Eliciting the preferences of a ketol-acid reductoisomerase surface with a minibinder

The starting design was a 75-residue helical minibinder that laid its first two helices against the N-terminal Rossmann domain of ketol-acid reductoisomerase (KARI) from Metallosphaera sedula. All structures and binding effects described here were computed, not measured.

Target sequence: AKIYTDKDTTLDPMKGKKIAVLGYGSQGRAWALNLRDSGLQVTVGLEREGKSWEQAKADGFTPKKTEDAVKDADVVIFLVPDMAQRLVYRERVQPYLREGMDLVFAHGFNIHYRLIEPPSNVDVYMVAPKGPGPIVRDFYVKGGGVPVLVAVHQNHSGKALEKALAIAKALGGTRAGAIET

Starting binder: DDEEDREYIELHRLLMELGGPEAIELATIIMEYMEQGHSPRYRRRVIREAERMLRETDNPELRRVLRRVLRQARR

Computed backbone of the complex, before any changes:
């Protein structure tokens, strides 16, 4: 399998994109912080104004309700628990899908088992850092990263791999290696 | 459980801080083990790979972490 590093990758496919990170647990927080620190435009989307909402505010985000984060997004990243992803997709994401949007997952489960069935006119891909959220964040801050697996499930644009690798880079993962599976 | 995960998270951190291809490979395997709910198949993979690396490396820092991984995985 080919291993992609910083020299092989660029943030360009994600520059200027409005990215909605849905969920703010340990992975959601790490992703939102790393992507923002890499210079990308990140909005945190949450279902309730609870502890995660307050943490996002403390971290300098202005969180939005999930639906409001999705409406303006070019890229939607699903970092809610796996059991919630189908419902969030159907009720918060699907009504606002546009041709050319990206749906991004940290696991392949819901796509591989067809629990989420996006239309063919969007890109669908996985970006899966191989470390716990606190480690993903801590290593990024230190100038390193954890390895990341990427996989393309739908490639409407013809650029889904490049976009997955841009997110892997923004997470710090190409500092350790990104691997297409 | 939460205590078991906390130790594997710390071992993952130690391996990533040490660096190098063996340490990074084992950290990835440990993350996959945690993701798979500590299944016996993945536990055996952690043990097998840590044992292989212990036979092959002279690096004392890596050997120390590998022994700690094995103590945890064999519990």

On the binder's first helix, I9 and H12 rested on target P132 and I135, and H12 also hydrogen-bonded to the backbone of target K130. Binder R13 formed a salt bridge with target D138, while M16 lay against target F139, V146 and P147. On the second helix, I24 met target P147, M31 covered the target's K130, G131 and P132 loop, and T28 and E35 contacted K130. Throughout, residues numbered above 75 belong to the target. Each round began from the best design so far, the parent sequence.

Round 1 tried I9L+R13A+I24L+E35L, which was expected to show far weaker binding than the parent sequence. The changes removed the binder's salt bridges to D138 and K130 and reshaped two hydrophobic contacts. No reliable bound arrangement emerged, and the loss could not be assigned to any one change.

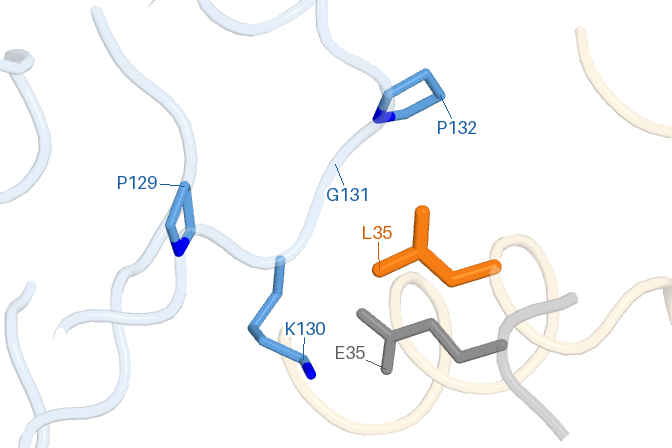
E35L beside target P129, K130, G131 and P132, with the old side chain gray, the new one orange and target residues blue. Here and below, any dashes link polar atoms that lie close in one sampled model; the text follows the consensus of the predictions, so the two can differ.

In round 2, M16T+I24A+T28I+M31L showed much poorer predicted binding. The binder could no longer be placed with confidence. Shorter side chains at 16, 24 and 31 may have left the patch around P147 and the K130 loop less well covered.

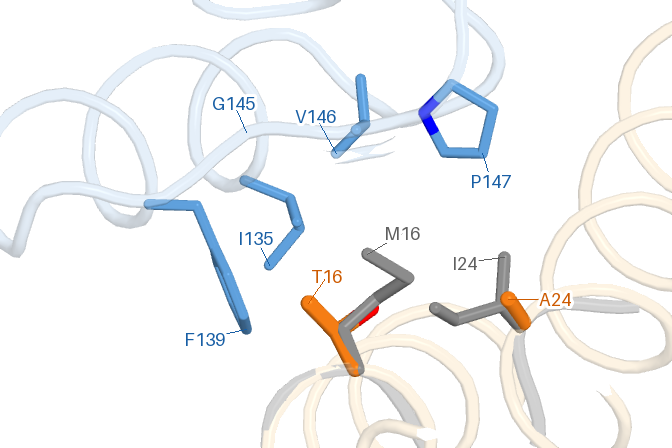
M16T and I24A laid onto the parent's pose, near target I135, F139, G145, V146 and P147.

Round 3's variant, H12Y, behaved in the calculations as a severely compromised binder. Histidine had combined a backbone hydrogen bond with packing on G131, P132 and I135. The larger tyrosine may not have fitted among these particular neighbors, though there was no dependable complex to inspect.

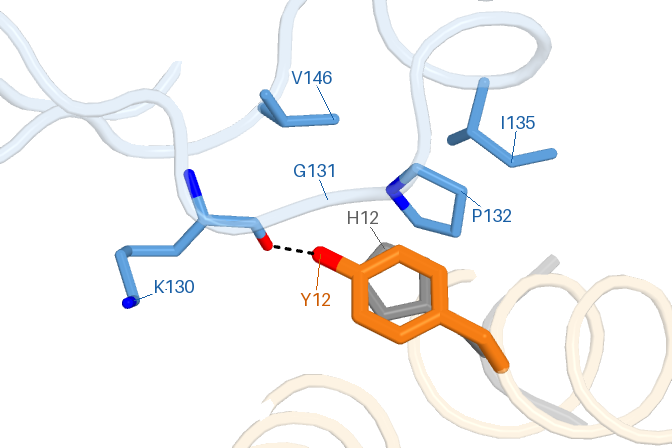
H12Y with target K130, G131, P132, I135 and V146.

Round 4 made I9V+E32A, predicted to bind far more weakly than the parent sequence. Valine trimmed a carbon from the side chain resting on P132 and I135, and alanine removed an acid that had only grazed K130. Those modest contacts did not readily explain why the binder lost any clear placement.

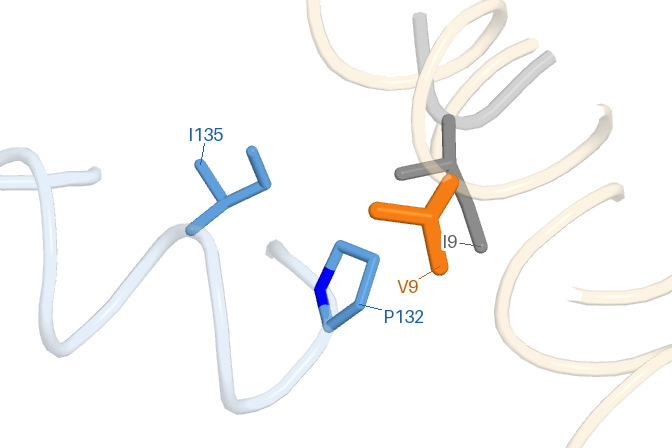
I9V beside target P132 and I135.

In round 5, I9V+I24A+E32W+M34R gave much poorer computed binding, with no trustworthy pose. Two hydrophobic contacts shrank, while a bulky ring and a positive charge replaced residues at the fringes of K130 and P132. Either lost packing or new crowding could have been responsible.

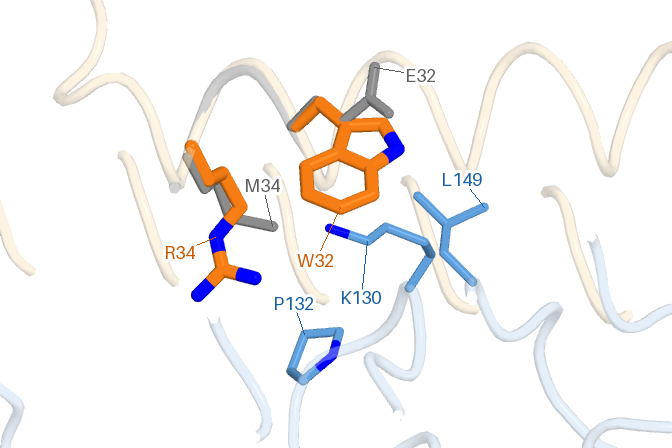
E32W and M34R overlaid on the parent's pose, with target K130, P132 and L149.

Round 6's variant, H12Y+E25A+M31F+R64A, was modelled as a greatly improved binder and became the parent sequence. Y12 kept histidine's hydrogen bond to the K130 backbone and its packing partners, while F31 covered the same loop as methionine. The salt bridge to K130 passed from binder E35 to E32. Positions 25 and 64 had no lasting target contact before or after.

Since H12Y had fared badly alone, its effect evidently depended on the accompanying changes. A glycine and proline loop offers exposed backbone and a small hydrophobic surface for flat rings to lie on, so Y12 and F31 may have settled there together. The two alanines could also have contributed.

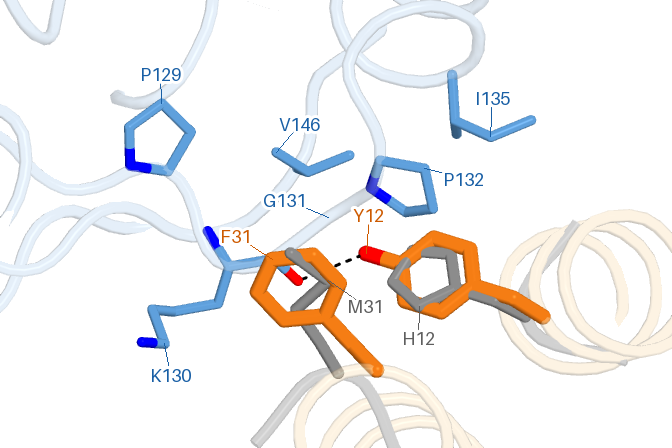
H12Y and M31F with target P129, K130, G131, P132, I135 and V146.

Round 7 tested M16G, expected to show far weaker binding than the new parent sequence. Methionine had leaned on target F139, and without it no convincing complex formed. Glycine offers no side chain and tends to loosen helices, so both effects may have mattered.

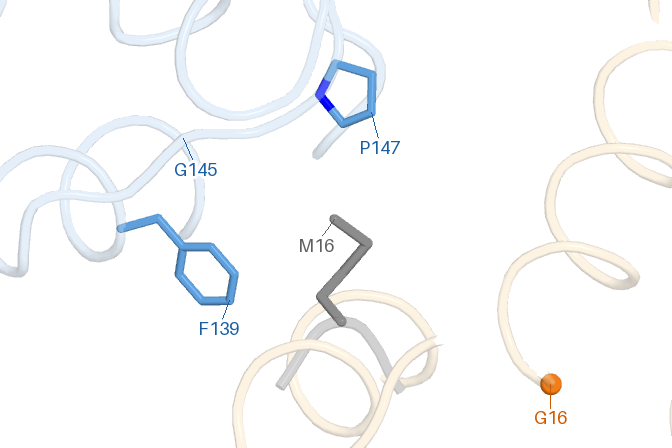
M16G laid onto the parent's pose, near target F139, G145 and P147.

In round 8, Y12W showed much poorer binding in the prediction, and its placement was uncertain. Tyrosine had reached the K130 backbone while lying against G131, P132 and I135. Tryptophan is broader and holds its hydrogen-bond donor elsewhere, which probably prevented it from doing both jobs.

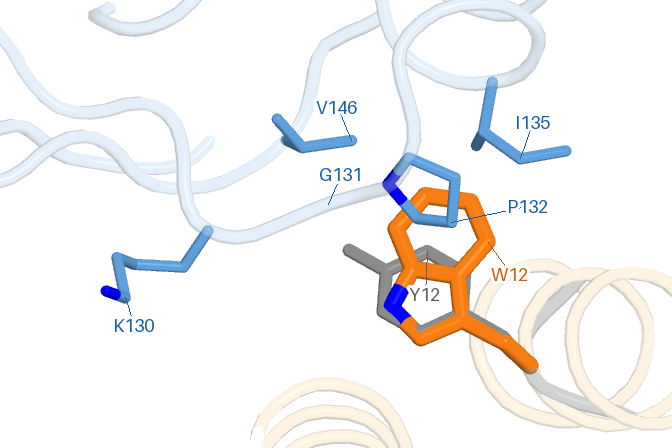
Y12W overlaid on the parent's pose, with target K130, G131, P132, I135 and V146.

Round 9's variant, T28I, behaved as an improved binder in the model and was carried forward. In the parent sequence, this second-helix threonine no longer touched the target consistently, whereas isoleucine packed against K130. Lysine has a long hydrocarbon stem beneath its charge, which plausibly suited the hydrophobic replacement.

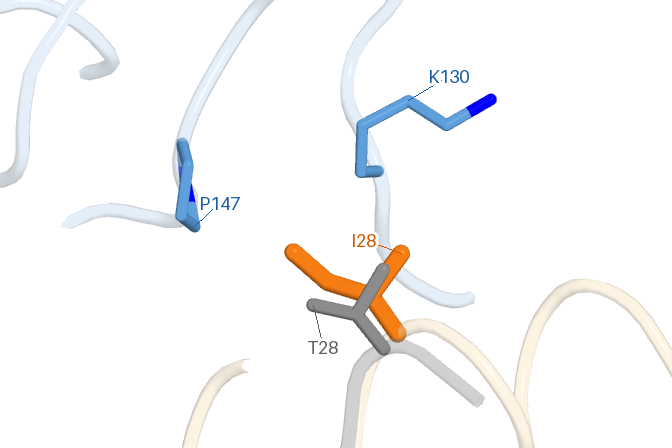
T28I with target K130 and P147.

Round 10 combined R13V+F31L, predicted to bind far more weakly than the parent sequence. Arginine had paired with D138 and lain across I135 and F139, despite the nearby positive charge of target K142. Valine lacked its charge and reach, and leucine removed a ring from the K130 loop. Either could explain the absence of a credible pose.

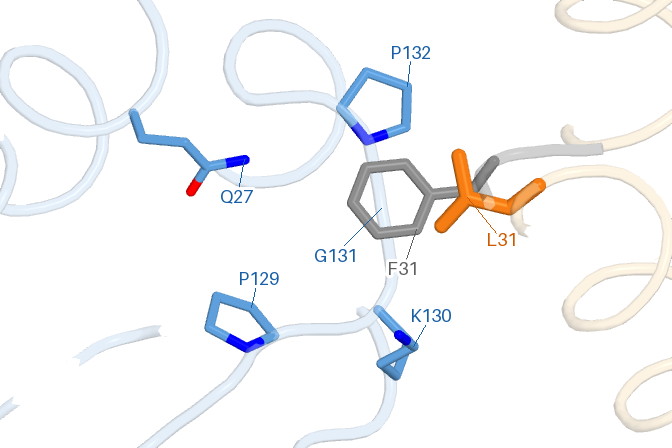
F31L with target Q27, P129, K130, G131 and P132.

In round 11, M16I+I28E+F31Q+E32Y gave much poorer computed binding and no well-defined complex. Two hydrophobic residues around K130 became polar, its salt-bridge partner E32 was lost, and the side chain on F139 and P147 became branched. Their separate costs could not be untangled.

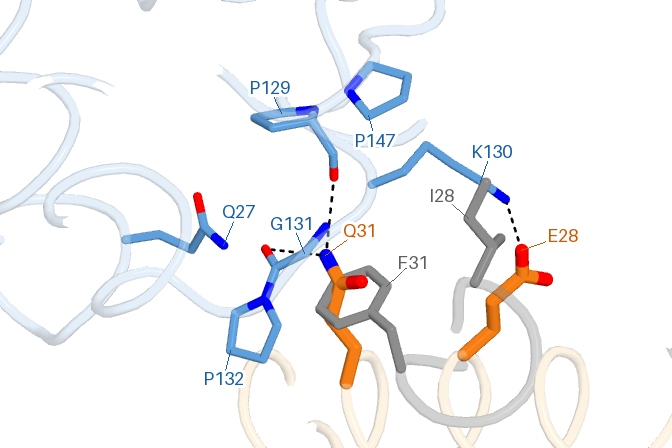
F31Q and I28E with target Q27, P129, K130, G131, P132 and P147.

Round 12's variant, D5E+I30V, was modelled as an improved binder and became the parent sequence. Neither position held a steady target contact before or after, although binder M34 now settled against P132. Glutamate favors helices more than aspartate does, and valine might have shifted the second helix, but the contacts did not establish a cause.

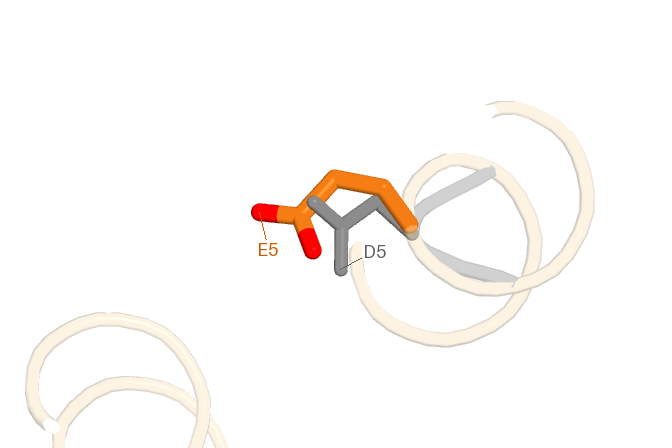
D5E on the binder, with no target residue close enough to draw.

Round 13 tried M16I alone, expected to show weaker binding than the parent sequence. Isoleucine still touched F139 and P147, and the second helix gained packing on P147 and K130. However, binder I9 came away from P132 and I135, and Y12 lost its packing on K130. The branched side chain may have tilted the binder, preserving local contacts at the expense of others along the first helix.

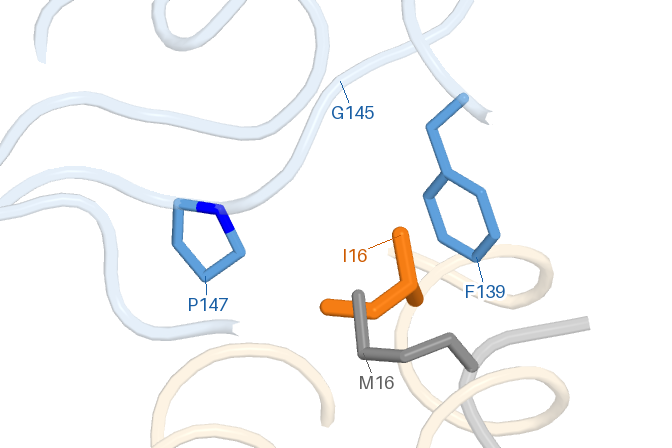
M16I beside target F139, G145 and P147.

In round 14, I9T+L26A+F31Y+E32N showed poorer predicted binding. T9 only brushed P132 and I135, and N32 offered K130 a hydrogen bond in place of a salt bridge. Y31 retained the loop contacts, and position 26 stayed off the interface. Elsewhere, binder I28 gained P147, but R13 lost F139 and M34 lost P132. Thinner packing and the missing charge pair were both plausible causes.

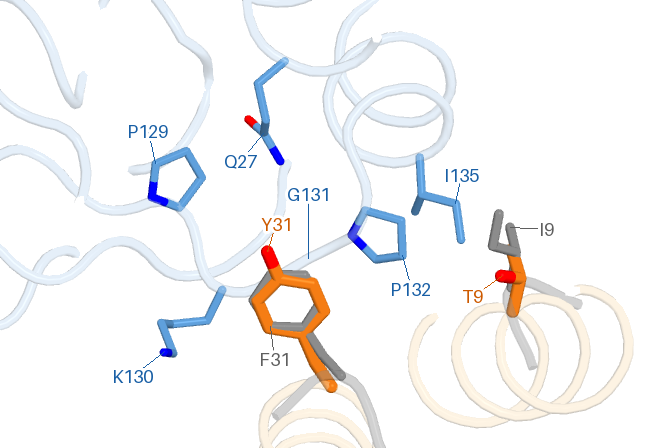
F31Y and I9T with target Q27, P129, K130, G131, P132 and I135.

Round 15's variant, F31L, behaved computationally as a severely compromised binder. Leucine still touched K130, G131 and P132, yet binder I28 and E32 both lost their hold on K130, and M34 left P132. This single change suggested that the phenylalanine ring helped position the second helix so that its neighbors could reach the target.

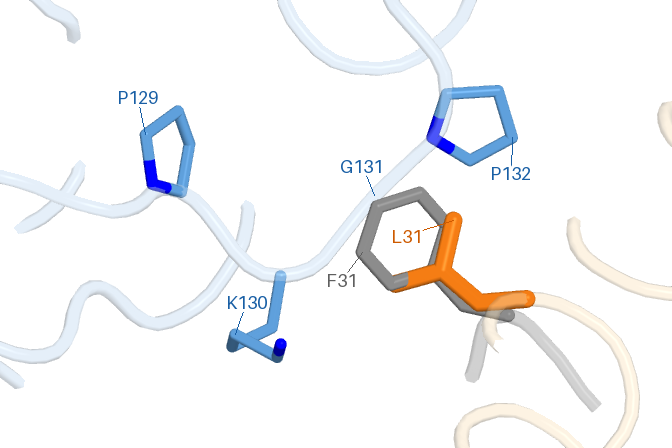
F31L beside target P129, K130, G131 and P132.

Round 16 made E49Q, predicted to bind about on par with the parent sequence, which was retained. Neither side chain at this third-helix position made steady contact with the target, consistent with the charge there mattering little.

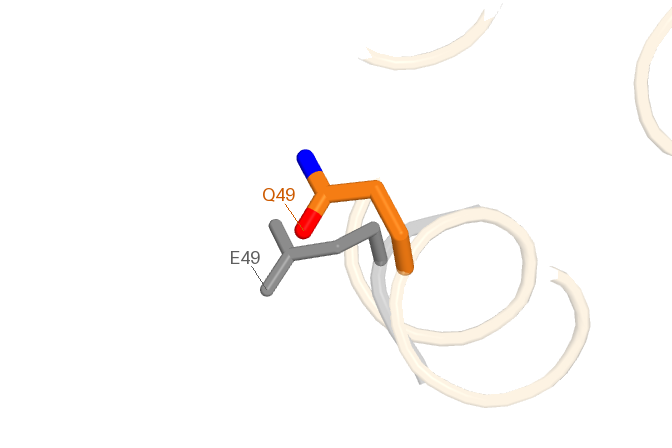
E49Q on the binder, with no target residue near enough to show.

In round 17, Y12L+F31L gave much poorer modelled binding, with no reliable placement. Both rings over the K130 loop were removed, along with the hydroxyl available for hydrogen bonding. Hydrophobic character alone was apparently insufficient for this pair of positions.

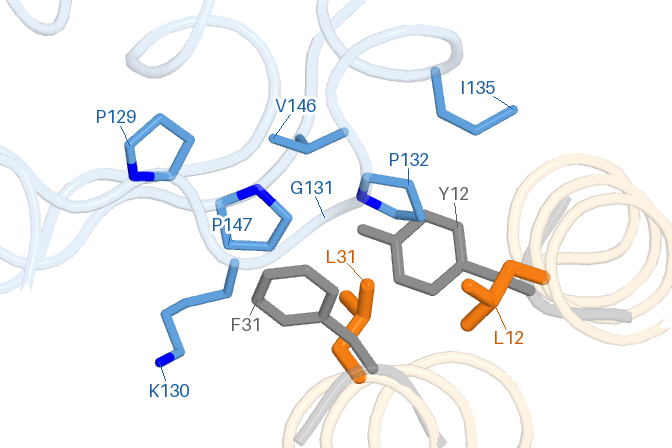
Y12L and F31L laid onto the parent's pose, with target P129, K130, G131, P132, I135, V146 and P147.

Round 18's variant, I28K, came out as a compromised binder in the prediction. Lysine did not maintain isoleucine's packing on target K130, and the salt bridge from binder E32 also disappeared. The new positive charge may have repelled K130 or competed for E32, one helical turn away.

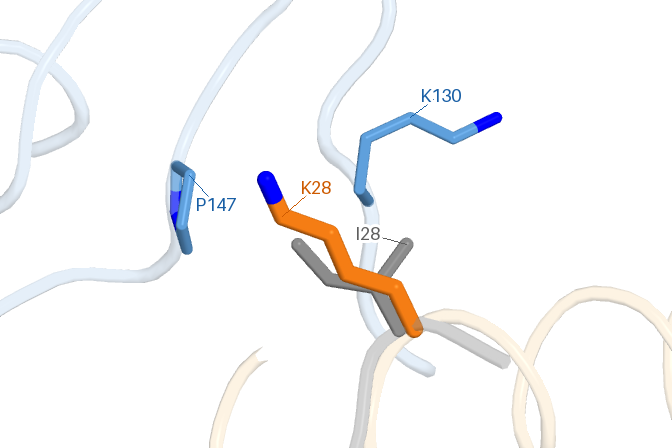
I28K with target K130 and P147.

The best design overall came from round 12. It carried D5E+H12Y+E25A+T28I+I30V+M31F+R64A and was predicted to bind far better than the start, with a confidently modelled interface.

Final binder: DDEEEREYIELYRLLMELGGPEAIALAIIVFEYMEQGHSPRYRRRVIREAERMLRETDNPELRAVLRRVLRQARR

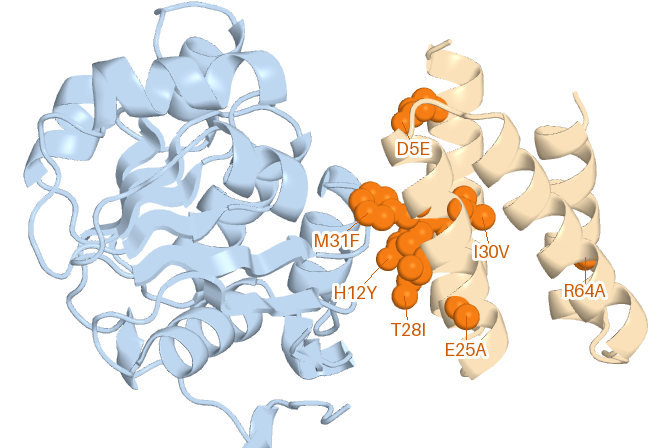
The whole final complex, with the target pale blue, the binder pale orange and side chains that differ from the start as orange spheres.

For this target, the predictions favored covering the K130, G131 and P132 loop with two aromatic side chains: binder Y12, hydrogen-bonded to the backbone, and F31. Around target K130 they favored hydrophobic I28 and nearby acids, with both E32 and E35 forming salt bridges in the final model. Binder I9 on P132 and I135, M34 on P132, flexible M16 on F139 and P147, and R13 paired with D138 completed the interface, although the changes at 9, 13, 32, 34 and 35 were never tested alone.

The predictions argued against tryptophan at binder position 12, glycine or isoleucine at 16, lysine at 28 and leucine at 31. They also favored keeping Y12 with the changes that accompanied it, including F31, since on its own that tyrosine was predicted to weaken binding greatly.